Fitting a minibinder to a greasy patch with an acidic rim

A protein surface that mixes oily and acidic side chains asks two things of a binder: cover the hydrocarbon closely, and give nearby carboxylates polar partners in exchange for the water they lose. That was the problem posed by a largely helical site on an HTH merR-type domain-containing protein from Lactobacillaceae. Every structure and binding outcome here was a computational prediction, and none was measured.

The target sequence: MAYSIGQVAEKTGLSSYTLRYYDKEGLMPFVHRGNGGRREFTENDMDFVDLISCLKETGMSLKEIRDFVKYVNGRQYYFGRTISYV

The starting binder, 92 residues long: SEEEEEIQKIFQKALRNLMKLLKVVKKKKKDDDDDDDDDEDEEFMKKLEKTVVKRGLSVKQMKRLIKQLIRLVMARMGDEDEELEEVLDELN

Folding the sequences together gives this model.
């Protein structure tokens, strides 16, 4: 099931402005763009957005969150282990 | 390595903060009048309480978010960590 950014805002309680800000700041590199270039959020993506927002609201800096997201998102190829993508 | 140490620090901070949020959410469900966590920054705890209300956070949601954080780290590090496995078990 794919959700629009507006649906994510409704379900998370975040504003669309906040979500677009997170995207601009590189906190959501994993989100796929579908037809017409619109962001398509999976349920896992929505859970991750919830996680990021909670971390931010508890006092973590954007830099800290960005560094963590880059590490988690970018490390599948770097571990010396092959992870098969279908 | 220095990058791995920094990520570990960020992860520990994130986990600590989410566990504090969970504690705040649990406290709202049950009013225990003798909480000995008063040595924490009162202003920070008030901020967490505002977050819980603003977001409508529940115990179930917080457990899900904490499990997600732990699993993301374990998946990237490729290690089984007994401490993290214990935390996951306790959240279930």
């Amino acid at each position: 099931m794919a959700y629009s950014i507006g649906q994510v805002a409704e379900k998370t309680g975040l504003s669309s402005y906040t979500l677009r800000y997170y995207d601009k700041e590189g906190l959501m590199p994993f989100v796929h763009r579908g037809n017409g270039g619109r962001r398509e959020f999976t349920e896992n993506d929505m859970d991750f957005v919830d996680l990021i927002s909670c971390l931010k609201e508890t006092g973590m800096s954007l830099k800290e969150i960005r560094d963590f997201v880059k590490y988690v998102n970018g490390r599948q190829y770097y571990f010396g282990r092959t992870i098969s993508y279908v | 390595s220095e990058e791995e140490e920094e990520i570990q620090k960020i992860f520990q901070k994130a986990l600590r903060n989410l566990m504090k949020l969970l504690k705040v959410v649990k406290k709202k469900k049950k009013d225990d009048d003798d909480d000995d966590d008063d040595d924490e920054d009162e202003e920070f705890m008030k901020k967490l309480e505002k977050t819980v209300v603003k977001r409508g956070l529940s115990v179930k949601q917080m457990k899900r978010l904490i499990k997600q954080l732990i699993r993301l780290v374990m998946a990237r590090m490729g290690d089984e960590d007994e401490e993290l496995e214990e935390v996951l078990d306790e959240l279930n």

The binder laid three helices against the site. Its first and third helices covered the target's hydrophobic residues, including Leu51, Leu55, Met60 and Phe68, while its second reached toward the target's Asp50 and Glu57. A script made each candidate by swapping residues in the best design so far, the incumbent. Below, swapped residues always belong to the binder, and the residues they touch belong to the target.

The first candidate changed Ala14 to Ile, Lys47 to Asp, Leu48 to Phe and Ala75 to Leu. Ala14 had rested against Leu55 and Met60, and Leu48 against Thr58, while the other two only grazed the target. It ranked far worse than the starting design, and no reliable binding arrangement emerged. Extra bulk at 14 or 48 may have crowded the interface, or Asp47 may have been repelled by the target's Glu57.

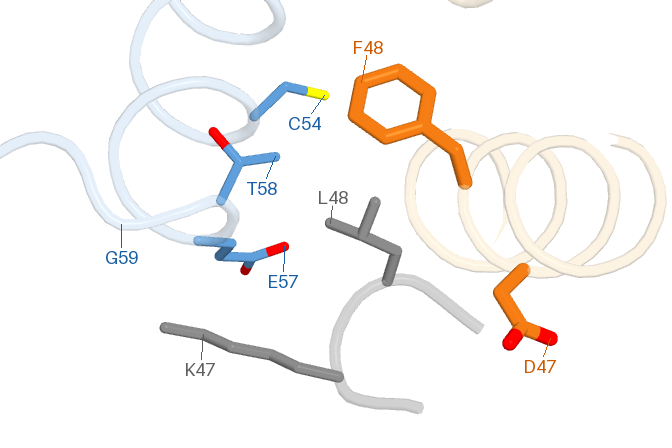
Leu48 to Phe and Lys47 to Asp, overlaid on the earlier pose near the target's Glu57 and Thr58, with old side chains gray, new ones orange and target residues blue. Here and below, any dashes link polar atoms that lie close in one sampled model; the text follows the consensus of the predictions, so the two can differ.

Next came Asn17 to His and Thr51 to Val. The asparagine had hydrogen-bonded to Thr58, and the threonine had leaned on Glu57. This pair ranked better and was carried forward. Both new residues preserved those contacts, and the binder's Arg55 and Leu65 now met the target's Cys54, with Arg55 also bonding to the backbone of Asp50. Histidine offers a broader face while still hydrogen-bonding, and valine is threonine's shape without the hydroxyl, so either could have improved the fit.

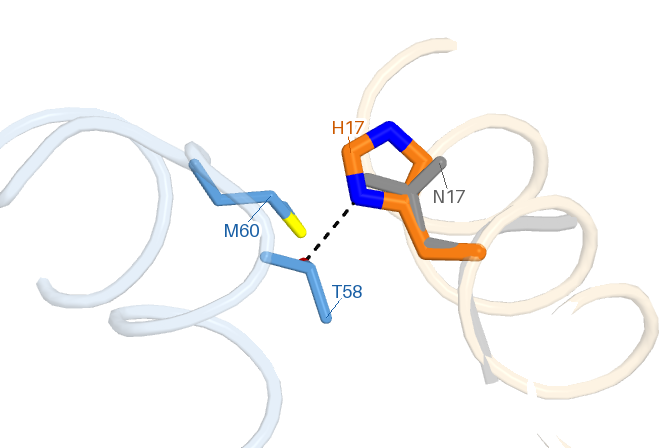
Asn17 to His beside the target's Thr58 and Met60.

Another candidate combined Glu3 to Leu, Glu6 to Arg, Ile10 to Val and Leu72 to Val. Neither glutamate had a lasting contact, but Ile10 lay against Glu64, and Leu72 against Phe48 and the target's Val72. The result ranked far worse, with no dependable pose. Shortening two packing side chains plausibly left gaps, though the charge changes could also have mattered.

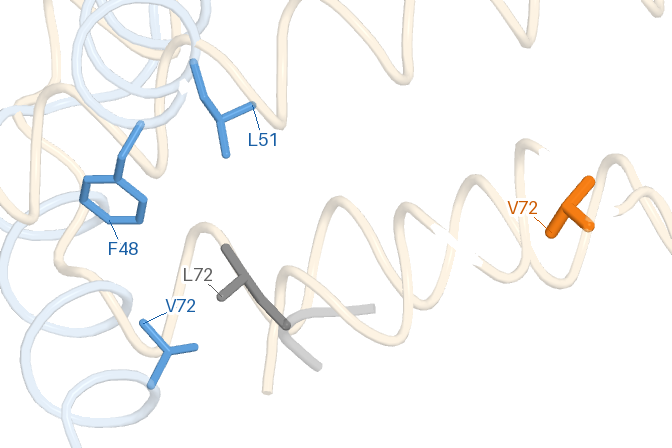
Leu72 to Val, overlaid on the earlier pose by the target's Phe48, Leu51 and Val72.

Glu3 to Pro was then tried with Leu21 to Met, Arg55 to Met and Gln61 to Met. Glu3 was free of the target, Leu21 touched Thr58, and Gln61 brushed Asp50. Arg55, in the second helix, formed salt bridges with Asp50 and Glu57 and a hydrogen bond with Ser53. This candidate ranked far worse and could not be placed with confidence. Methionine has much of arginine's reach but none of its charge, making the loss of that polar network a likely cause.

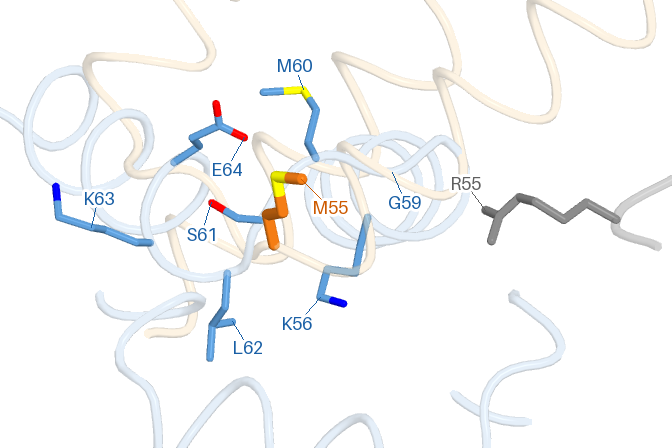
Arg55 to Met, overlaid on the earlier pose, with the target's Lys56, Met60 and Glu64 among the residues drawn.

Ile7 to Met altered a first-helix residue lying on Asp67 and Tyr71, and its companion, Asp39 to Val, altered a loop residue with no stable contact. The ranking hardly moved, so the incumbent stayed. Met7 additionally reached Phe68, but the binder's Val73 lost touch with that same ring, perhaps an even trade.

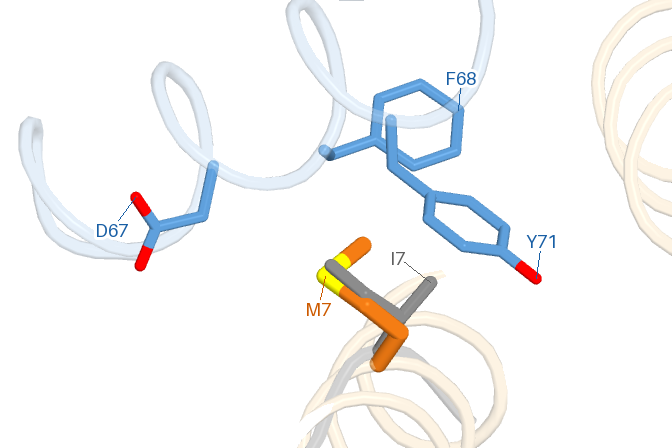
Ile7 to Met near the target's Asp67, Phe68 and Tyr71.

The following candidate made Val51 to Tyr and Leu57 to Ala. The valine had sat against Glu57, and the leucine, in a loop, had skimmed Cys54. It ranked far worse. Tyr51 bonded to Ser53 and lay against Cys54 and Glu57, while Ala57 held no contact. Despite some gains in the first helix, the binder's Lys54 lost its salt bridge to Glu57, Ile7 left Asp67 and Ile10 left Glu64. Such scattered changes suggest that the large ring, or the hole left by leucine, shifted the whole binder.

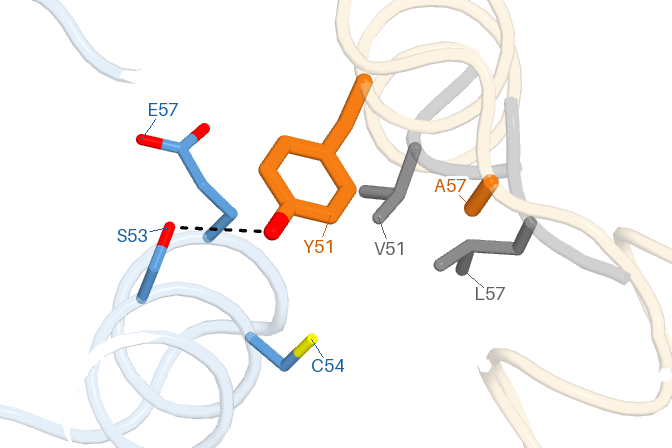
Val51 to Tyr and Leu57 to Ala near the target's Ser53, Cys54 and Glu57.

Lys47 to Tyr and Lys54 to Tyr replaced two second-helix lysines, the former touching Thr58 and the latter paired with Glu57. The design ranked worse. Tyr47 bonded to the backbone of Glu57, but Tyr54 made only glancing contact, and the binder's Arg55 and Leu65 slipped off the target's Cys54. Removing two positive charges beside an acidic patch may have outweighed the new hydrogen bonds and packing.

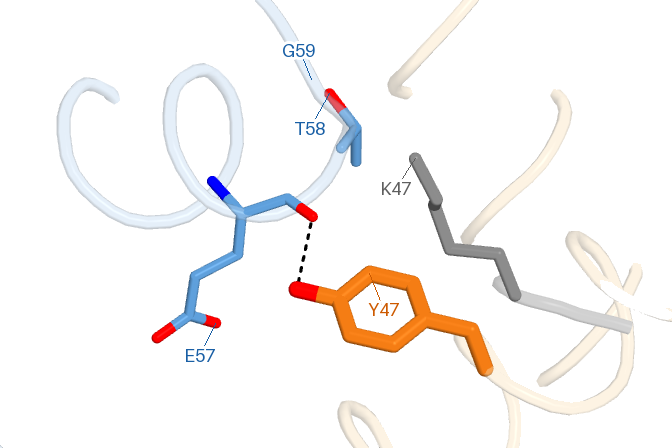
Lys47 to Tyr beside the target's Glu57, Thr58 and Gly59.

Glu6 to Asp, Leu18 to Val, Arg55 to Ile and Arg76 to Ala arrived together. Glu6 had no regular partner, Leu18 met Leu55, Arg55 bridged Asp50 and Glu57, and Arg76 lay along Tyr71 and Val72. The candidate ranked far worse, without a credible pose. It had given up both salt bridges and trimmed two packing residues, any of which could have been responsible.

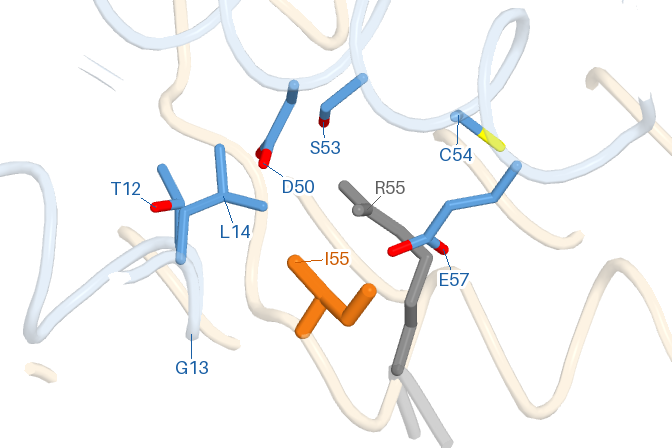
Arg55 to Ile, overlaid on the earlier pose near the target's Asp50, Ser53 and Glu57.

Lys54 to Tyr returned, now with Gln68 to Val. The lysine had been paired with Glu57, and the third-helix glutamine had rested on Asp47 and Leu51. This version ranked level with the incumbent and was not kept. Tyr54 found no steady partner, and Val68 touched Phe79 instead. Either the salt bridge at 54 was dispensable or the valine made up for it, which hints that Tyr47 contributed to the earlier decline.

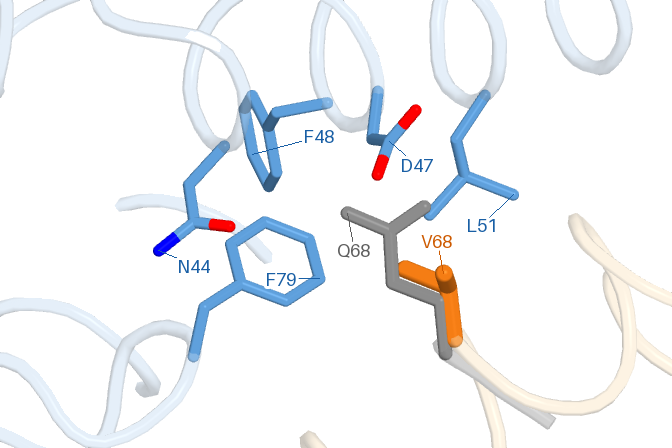
Gln68 to Val with the target's Asp47, Phe48, Leu51 and Phe79.

Three swaps in the third helix followed: Gln61 to Arg, Gln68 to Arg and Met77 to Gln. The old residues had, respectively, grazed Asp50, lain on Asp47 and Leu51, and touched Tyr71. The candidate ranked better and became the incumbent. Arg61 formed a salt bridge with Asp50, and both it and the binder's Arg55 bonded to the backbone of Thr12. Arg68 settled against Phe48, while Gln77 nearly let go of Tyr71. Added positive charge along the acidic rim was a likely benefit, although no swap was tested alone.

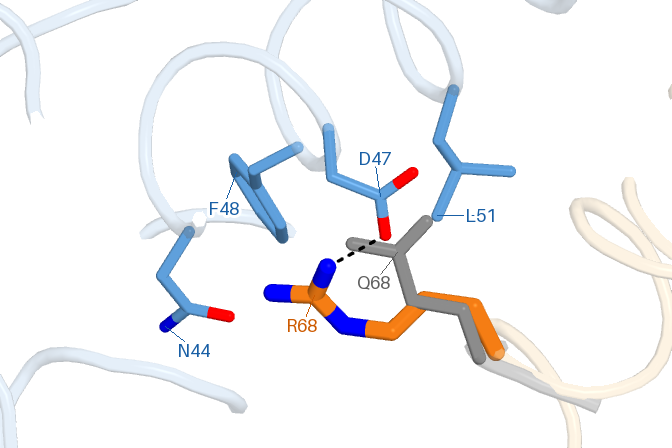
Gln68 to Arg near the target's Asn44, Asp47, Phe48 and Leu51.

Ile10 to Tyr was paired with Arg55 to Leu. Ile10 had lain against Glu64, and Arg55 had been linking Thr12, Asp50, Ser53 and Glu57. The pair ranked far worse, and the model found no convincing complex. Leucine can make none of those polar bonds, and the tyrosine may also have been too bulky.

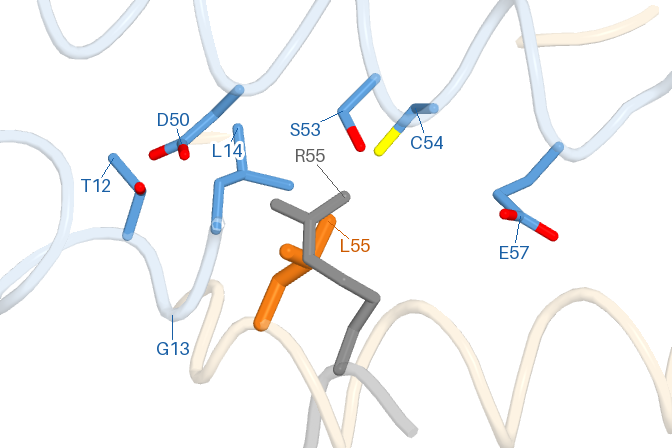
Arg55 to Leu, overlaid near the target's Thr12, Asp50, Ser53 and Glu57.

The next set was Phe11 to Ile, Lys54 to Arg, Ser58 to Thr and Ala75 to Arg. Only the lysine had held a steady contact, its salt bridge to Glu57. This combination ranked better, and all four swaps were retained. Ile11 now met Tyr71, Arg54 kept the salt bridge, Arg75 brushed Val86, and the binder's Thr58 still had no partner. The target's Asp67 traded Ile7 for Ile10 as its neighbor. A better-seated first helix is one possible explanation, but these modest changes did not single out a cause.

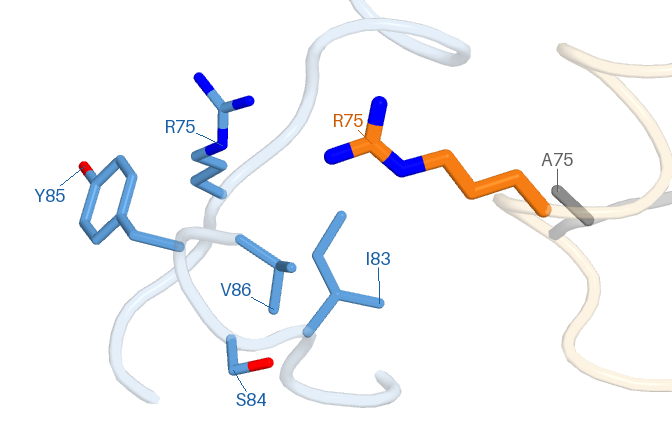
Ala75 to Arg near the target's Tyr85 and Val86.

Ile7 to Met was tried on this new background, where Ile7 touched Tyr71, along with Asp37 to Glu in a loop with no lasting contact. The two designs ranked about equally, leaving the incumbent in place. Met7 added Asp67 and Phe68, but the binder's Ile10 lost Asp67, so contacts again seemed merely redistributed.

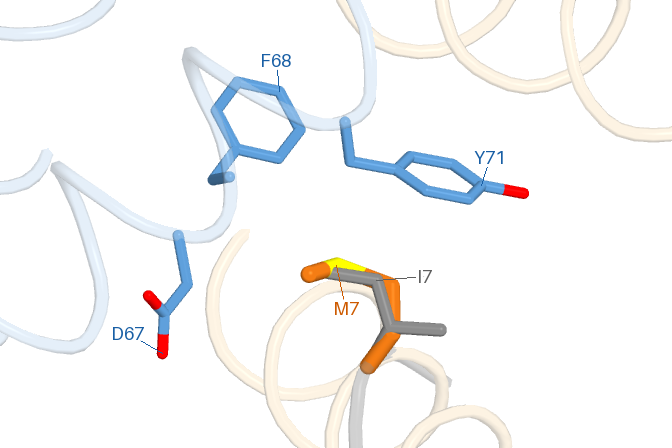
Ile7 to Met with the target's Asp67, Phe68 and Tyr71.

Another candidate made Ile7 to Ala, Val51 to Ile, Arg55 to His and Arg68 to Asn. Ile7 had touched Tyr71, Val51 had touched Glu57, Arg55 held its polar network, and Arg68 lay on Phe48 while bonding to the backbone of Asn44. It ranked far worse. Ala7 and Ile51 kept their neighbors, with Ile51 adding Thr58, but His55 only leaned on Glu57 and Asn68 scarcely reached Asp47. The shorter, largely uncharged replacements probably could not do the arginines' work.

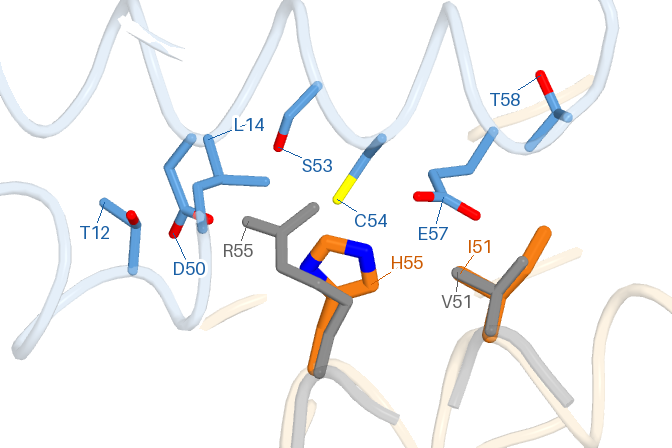
Arg55 to His and Val51 to Ile near the target's Asp50, Ser53, Glu57 and Thr58.

Ile7 to Met appeared again, with Val59 to Ala and Leu69 to Phe. Ile7 lay on Tyr71, Val59 had no stable contact, and Leu69 sat against Leu51 and Phe68. The ranking was essentially unchanged, and the incumbent held. Met7 spread to Asp67 and Phe68 as before, and Phe69 kept the leucine's partners, suggesting room for a ring there without a clear reward.

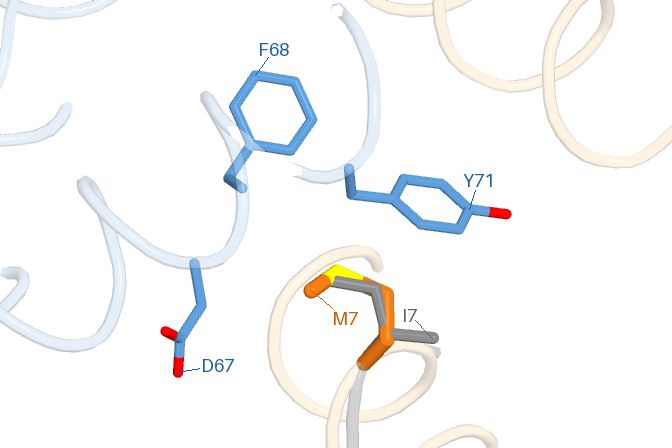
Ile7 to Met alongside the target's Asp67, Phe68 and Tyr71.

Ile11 to Met was combined with Ala14 to Leu and Arg76 to Gly. Ile11 and Arg76 both touched Tyr71, the arginine also bonding to its backbone, and Ala14 sat against Leu55 and Met60. This candidate ranked far worse, with no trustworthy pose. Enlarging Ala14 had again accompanied a collapse, consistent with a tight space, but glycine also removed the arginine's contacts and may have loosened the helix.

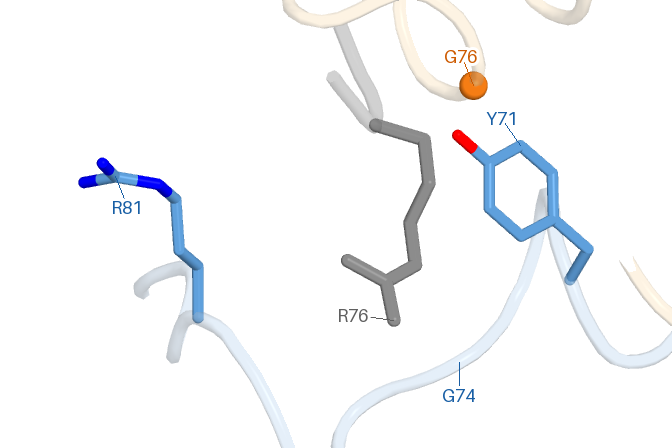
Arg76 to Gly, overlaid on the earlier pose near the target's Tyr71, Gly74 and Arg81.

The best design overall carried Phe11 to Ile, Asn17 to His, Thr51 to Val, Lys54 to Arg, Ser58 to Thr, Gln61 to Arg, Gln68 to Arg, Ala75 to Arg and Met77 to Gln. It ranked far better than the start, with a confidently predicted interface.

Its sequence: SEEEEEIQKIIQKALRHLMKLLKVVKKKKKDDDDDDDDDEDEEFMKKLEKVVVRRGLTVKRMKRLIKRLIRLVMRRQGDEDEELEEVLDELN

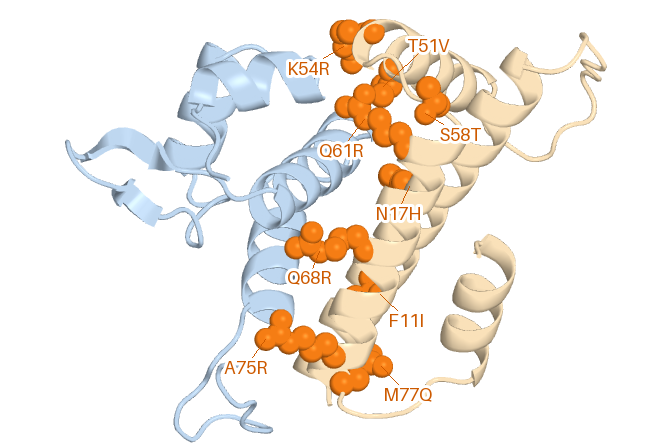
The whole final complex, with the target pale blue, the binder pale orange and side chains that differ from the start as orange spheres.

For this target, the predictions favored long, positive side chains along the acidic rim. The binder's Arg55 had the strongest case, since every candidate replacing it ranked far worse, though always with other swaps. Around it, Arg61 paired with the target's Asp50, Arg64 with Asp47, Arg54 with Glu57 and Lys13 with Glu64. Arg68 and Arg76 combined backbone hydrogen bonds with packing on the target's Phe48 and Tyr71, respectively.

Across the greasy patch, the predictions favored close-fitting hydrophobic residues: isoleucines at binder positions 7, 10 and 11, and leucines at 18, 65, 69 and 72. Methionine at 7 and phenylalanine at 69 were tolerated. The target's Thr58 suited a hydrogen-bonding residue at binder position 17, flanked by Leu21 and Leu48. With the caution that swaps came in groups, the predictions argued against enlarging the binder's Ala14 or Val51, shortening Leu18, Leu72 or Arg76, and above all giving up Arg55.